# Pairing a minibinder with the edge of a β-sheet

The edge of a β-sheet poses a double chemical problem. Its backbone offers hydrogen bonds to almost any extended chain, yet a partner must also match the greasy and charged side chains on either side. Our target, which presented such an edge, was the Activator of Hsp90 ATPase homologue 1/2-like C-terminal domain-containing protein from Amycolatopsis.

The target sequence: MPHVLGDAWDFLVGRDGVQIWLGPGTELPREGGVSYETANGTTGKVDRFTPREAVRLTWRPKDWEHDSTVQLTVSAAGQKTVVKFEQDRLADADERAEQRAYWTDVIEHLTAALAER

The starting minibinder, 86 residues long: SLKLLLILLFFSSDDEDDEEDLKYTLKNFKGILKSTEGDDEENFEVFKEIIRDIAKRYSTESIIRFVKEIFKDDDAKIMKRLLEAV

Co-folded model of the target and the binder:
Amino acid sequence: MPHVLGDAWDFLVGRDGVQIWLGPGTELPREGGVSYETANGTTGKVDRFTPREAVRLTWRPKDWEHDSTVQLTVSAAGQKTVVKFEQDRLADADERAEQRAYWTDVIEHLTAALAER
Amino acid sequence: SLKLLLILLFFSSDDEDDEEDLKYTLKNFKGILKSTEGDDEENFEVFKEIIRDIAKRYSTESIIRFVKEIFKDDDAKIMKRLLEAV
Repeated sequence: MPHVLGDAWDFLVGRDGVQIWLGPGTELPREGGVSYETANGTTGKVDRFTPREAVRLTWRPKDWEHDSTVQLTVSAAGQKTVVKFEQDRLADADERAEQRAYWTDVIEHLTAALAER
Repeated sequence: SLKLLLILLFFSSDDEDDEEDLKYTLKNFKGILKSTEGDDEENFEVFKEIIRDIAKRYSTESIIRFVKEIFKDDDAKIMKRLLEAV
């Protein structure tokens, strides 16, 4: 059903979802070229925003000396929705290990929040 | 209520076979398969797309090795079918 995917998308790109995976205190720009900054110091710029399909943005947490790229994609799997996060341009194995831990926590929180809807 | 499936893929270095990233990705995919248990045939095309994304970034040899390590008998059957589609 399209509204199941639409409901998941609306949550993920809305304030409640964004505070889990991107950071608190901001609204996700809905348009390419627009910059953002979260309350905990993550900065970036939305590269592309396609409703109910994908958003790609640069993502630089506080104290990092480089950008990374994050892409969120949603797709339908019958009555369920597959949500994919991809992250590129991590500097080394230590940074990749940190990000694996970060995204594991994100996945746990997003799964719990979406199961309630 | 919604049931969601989450996959996280890391593609950040010149190292084609970063084993920890591949293991992480396959463990996340295992979670998706468990959350859709009973719907494997309905979701087969989506699962094929996920495996193709993984195969673009990691060698078939590494994927097969860690599938054997990470997946149990029931999950191994679906993974075998998916790997044959790649």

All structures and outcomes here were predicted by computation, and none was checked by experiment.

Initially, the binder's first strand paired with target T81, V83 and F85. Its first helix met target R96, R100 and T104, while its second formed salt bridges with target K84 and E86. Each design made replacements in the running best binder and was compared with it.

## The strand and the first helix

The first design combined L6->P in the strand with Y24->F in the first helix, and ranked about the same. Leucine had rested against target V83 and I107, whereas proline only grazed V83. Phenylalanine stayed against target R100 and T104 without tyrosine's hydrogen bonds. Proline usually suits strands poorly, and the contacts did not explain this tolerance. Neither replacement was kept.

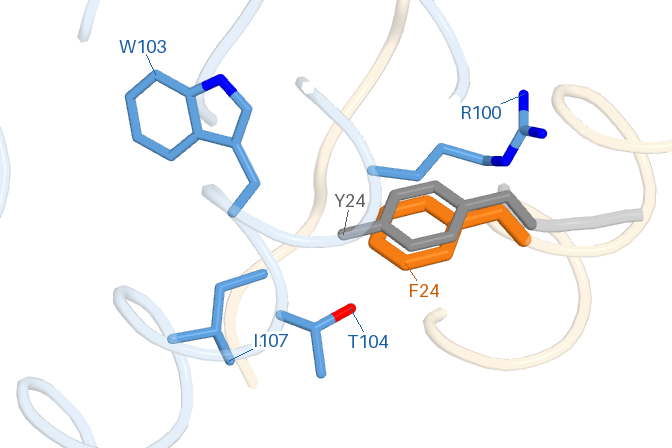
Y24->F beside target R100, W103, T104 and I107, with the old side chain gray, the new one orange and target residues blue. In every panel, a dashed line is a polar contact in that particular model; some don't hold up in repeat predictions, and the text doesn't count them.

With F10->L in the strand and E20->N in the first helix, predicted binding was weaker. The ring had nestled among target Q87, L90, Q99, R100 and W103, of which leucine reached only L90 and R100. Binder position 20 remained peripheral. Poorer filling of that pocket was a plausible cause, and the starting design stayed.

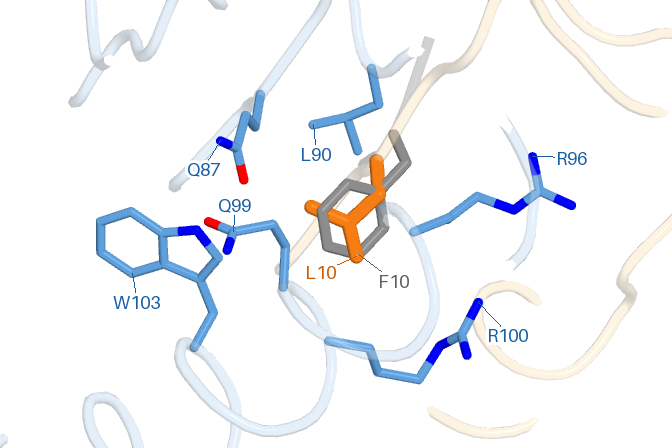
F10->L among target Q87, L90, R96, Q99, R100 and W103.

Next came L4->D and L5->I, at the entrance to the strand, and the design ranked far better. Binder L4 had touched target T81, V83 and L114; aspartate instead formed a salt bridge with K80 and a backbone hydrogen bond with T81. Binder position 5 left its backbone pairing with target T81 and V83 to lie against V4 and L114.

The strand had apparently slid by one residue, changing which side chains faced each surface. Binder I7, for example, now leaned on target V83 and F85. This arrangement probably matched charge and nonpolar surface better, though neither replacement could be credited alone. Both entered the running best.

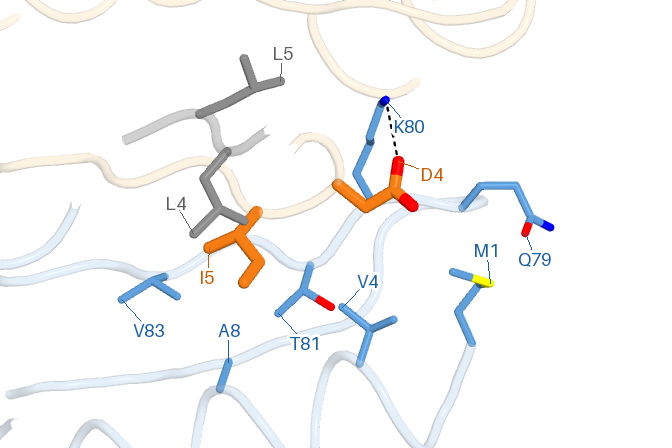
L4->D and L5->I near target V4, A8, K80, T81 and V83, with the old binder laid onto the new pose.

## Along the target's edge strand

E37->A in a loop and R57->A in the second helix were strongly disfavored by the calculation. Binder E37 had made a backbone hydrogen bond to target K80, and R57 a salt bridge with target E86. Neither alanine held a lasting contact. Losing these polar links probably mattered, in unknown proportions, and the pair was dropped.

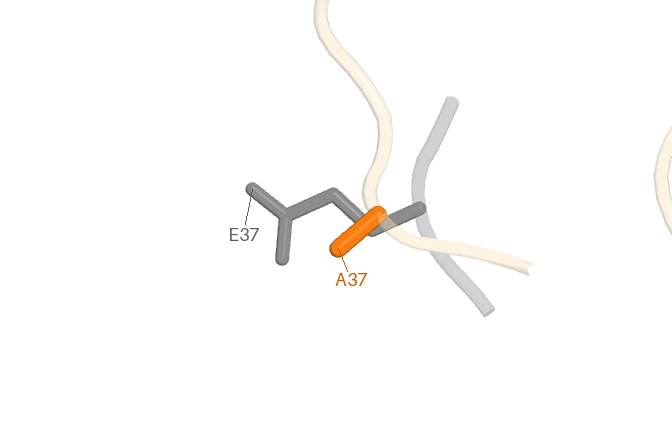
E37->A, with no target residue close enough to be drawn.

The ranking hardly moved with S13->N, just past the strand, and E49->D in the second helix. Serine had only brushed target D88 and R96; asparagine lay against R96 and hydrogen-bonded to the backbone of R89 and L90. The shorter acid lost a faint contact with target A77. The new bonds brought no evident net benefit, and the running best stood.

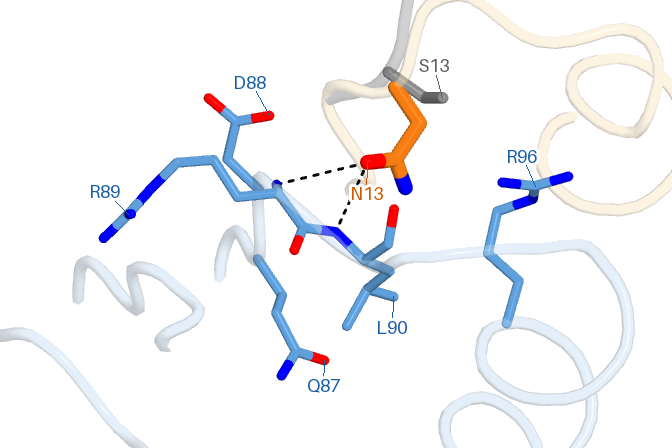
S13->N beside target Q87, D88, R89, L90 and R96.

The single strand replacement L9->M was predicted to be helpful. Leucine had contacted target F85 and W103; methionine kept both and also reached E86 and Q87. Its longer, flexible side chain may have followed this surface more closely. Elsewhere, binder D4 settled against target K80, and binder I5 against target A8. This design became the running best.

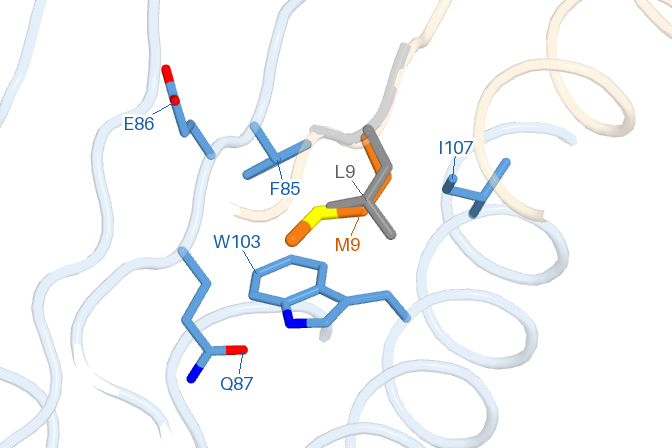
L9->M among target F85, E86, Q87, W103 and I107.

## The flanking helices

On its own, Y24->F was predicted to be harmless. Removing the hydroxyl cost the hydrogen bonds to target R100 and T104, but the ring lay against R100, W103 and T104. Aromatic contact seemed sufficient here, although without a gain the tyrosine was retained.

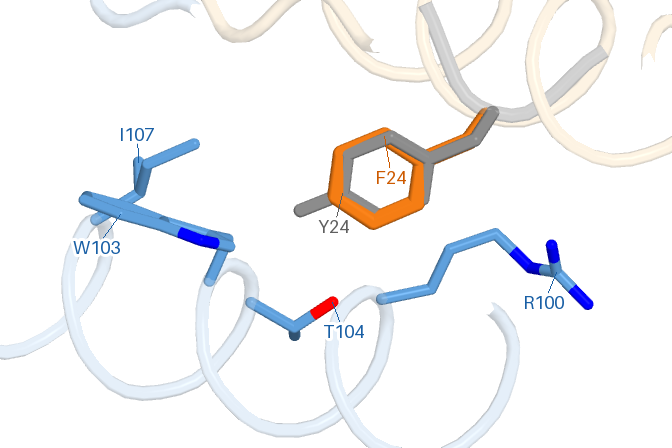
Y24->F against target R100, W103, T104 and I107.

In the second helix, V46->Y made predicted binding far weaker. Both side chains touched target A77 and K80, while binder I5 lost target A8. Tyrosine may have been too bulky, but the contacts did not explain so large a penalty. Valine stayed.

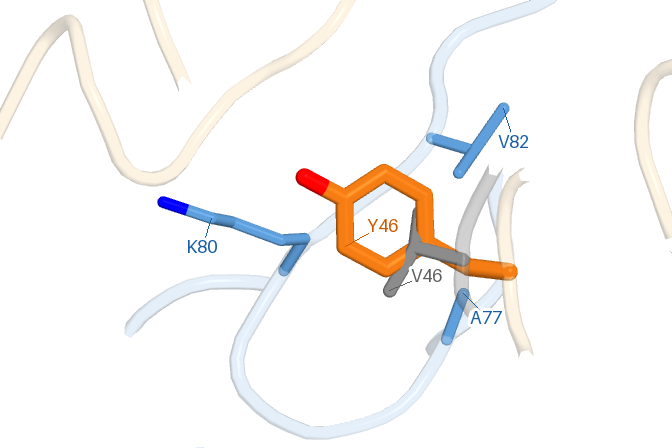
V46->Y beside target A77, K80 and V82.

## The amino terminus and the paired strand

A design carrying S1->Y at the terminus and L8->F in the strand ranked far worse. Tyrosine made fuller contact with target V4 than serine had. Phenylalanine preserved the backbone pairing with target V83 and F85 but lost leucine's contact with K84. The ring may have fitted that face poorly, though the replacements were not separated. Both were discarded.

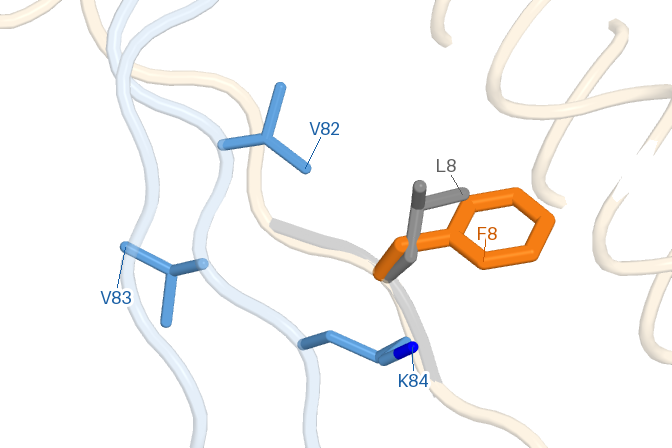
L8->F near target V82, V83 and K84.

S1->K left predicted binding essentially unchanged. Where serine had skimmed target V4, lysine lay along target R117 and hydrogen-bonded to its backbone. Contacts lost at binder D4 and I5 may have offset this, and lysine was not adopted.

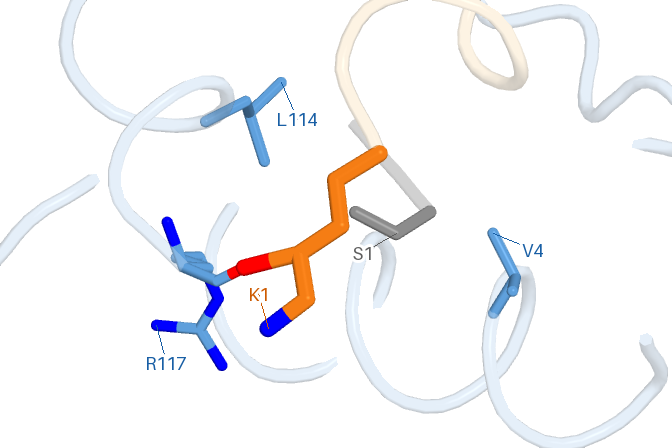
S1->K near target V4, L114 and R117.

Together, the strand replacements L6->F and I7->L were expected to hurt. Binder position 6 kept its contact with target K80 and its backbone pairing. At position 7, leucine still met target V83 but traded F85 and I107 for L110 and L114. Isoleucine, whose branching favors strands, may have fitted better, though the added ring could also have contributed. The running best was unchanged.

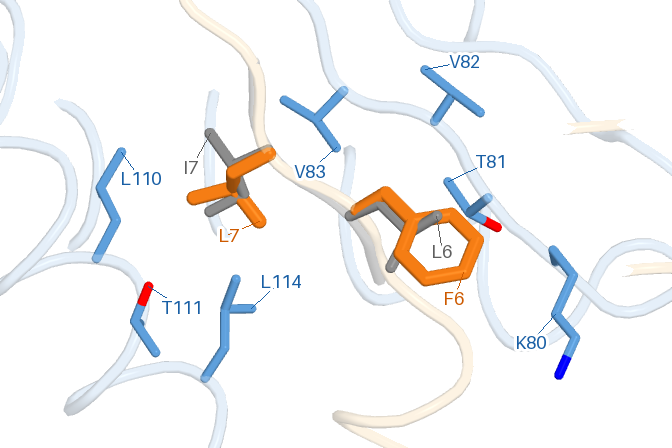
I7->L and L6->F among target K80, T81, V83, L110 and L114.

At the strand's far end, S12->K ranked level with the running best. Lysine lost serine's hydrogen bond to target E86 but preserved the backbone bond with Q87 and the contact with D88. The hydroxyl therefore seemed dispensable, though serine remained.

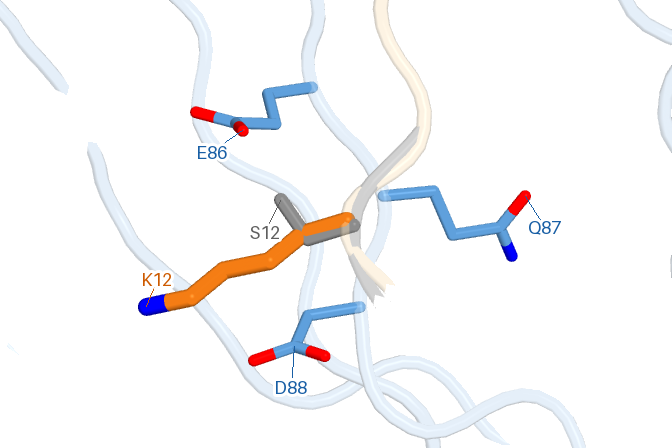
S12->K beside target E86, Q87 and D88.

The calculation disfavored S1->F with I5->W. The terminal phenylalanine found no stable partner. Isoleucine had fitted against target V4, A8 and L114; tryptophan exchanged V4 for the target's F11, and binder L2 lost target L114. The large indole perhaps crowded this nonpolar patch, and the pair was set aside.

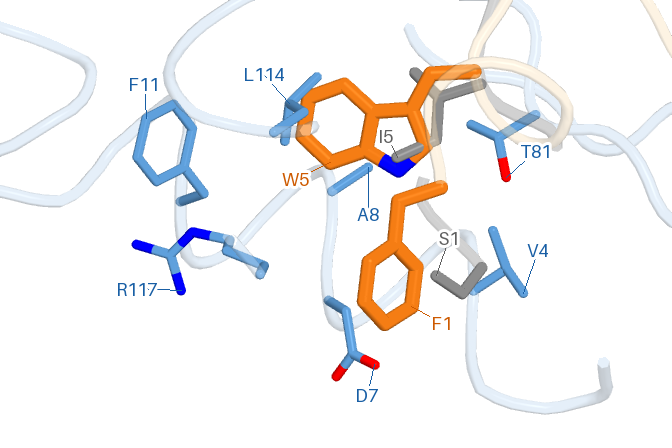
I5->W and S1->F near target V4, A8, F11, L114 and R117.

F10->Y in the strand, with E20->L in the first helix, ranked worse. Since the strand's shift, binder position 10 had lain over target K84 and E86, and tyrosine kept those contacts and the backbone pairing. Leucine touched target R100 more fully than glutamate had, but removed a negative charge near that arginine. This, or contacts lost at binder D4, I5 and E37, might have explained the decline. Neither replacement was carried forward.

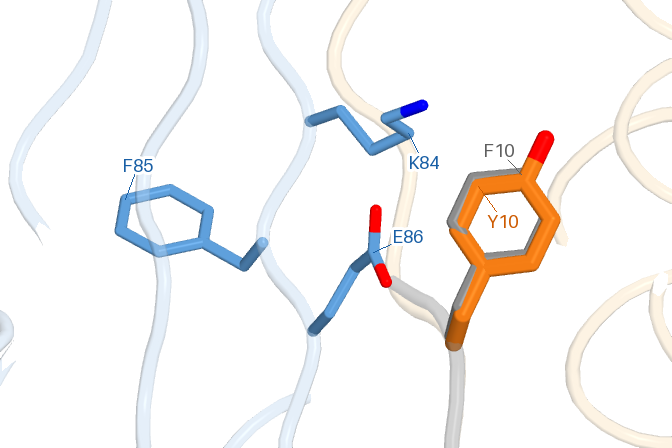
F10->Y over target K84, F85 and E86.

## Around target K80

Predicted binding weakened with D4->R and L6->V, near the strand's entrance. Arginine reached target V4 and Q79 but forfeited the salt bridge to K80, while valine touched V82 in place of K80. Backbone pairing survived, suggesting that the cost lay in the side chains around that lysine. The design was dropped.

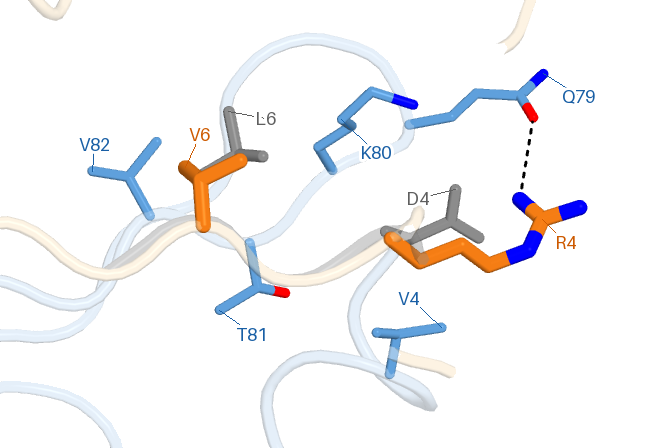
D4->R and L6->V around target V4, Q79, K80, T81 and V82.

L6->A combined with Y24->F was predicted to be harmful. Alanine maintained backbone pairing with target T81 and V83 but no longer reached K80, and binder D4, I5 and I7 also lost contacts. Phenylalanine again gave up tyrosine's hydrogen bonds. Because Y24->F alone had been neutral in the same background, the shortened side chain at position 6 was the likelier cause. Neither was kept.

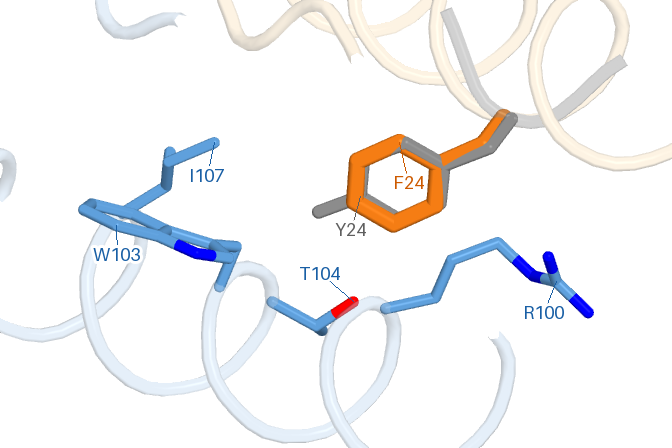
Y24->F alongside target R100, W103, T104 and I107.

## The whole interface

The overall best design carried L4->D, L5->I and L9->M. It ranked far better than the start, and its interface was predicted with confidence.

Its sequence: SLKDILILMFFSSDDEDDEEDLKYTLKNFKGILKSTEGDDEENFEVFKEIIRDIAKRYSTESIIRFVKEIFKDDDAKIMKRLLEAV

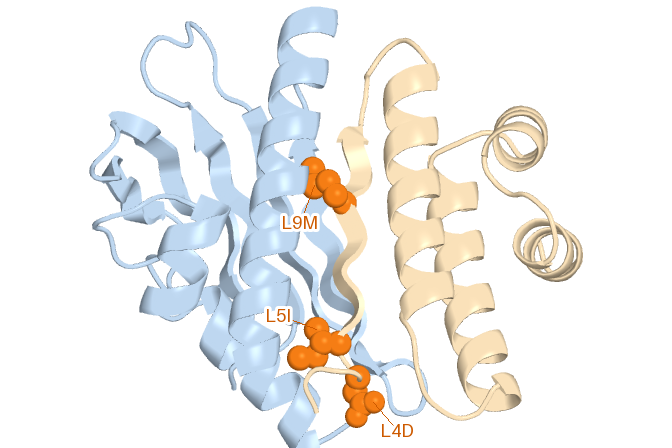
The final complex, with the target pale blue, the binder pale orange and side chains that differ from the start as orange spheres.

The predictions favored a binder strand whose even positions, from 4 to 12, paired with the backbone of target T81, V83, F85 and Q87. The intervening side chains were nonpolar: isoleucines at 5 and 7, methionine at 9 against target F85 and W103, and binder F11 in the pocket by target L90 and R100. Near target K80, the favored design had an acid at 4, leucine at 6 and a compact valine at 46. Binder D21, D53 and R57 supplied flanking salt bridges, and either tyrosine or phenylalanine served at 24.

The calculation disfavored tyrosine at binder position 46. It also disfavored designs that put aromatic rings at 5, 6 or 8, shortened 6 in the shifted strand, reversed the charge at 4, or stripped the polar links at 37 and 57, although those lessons came from paired replacements. Extra hydrogen bonds from positions 1 and 13 brought no predicted advantage.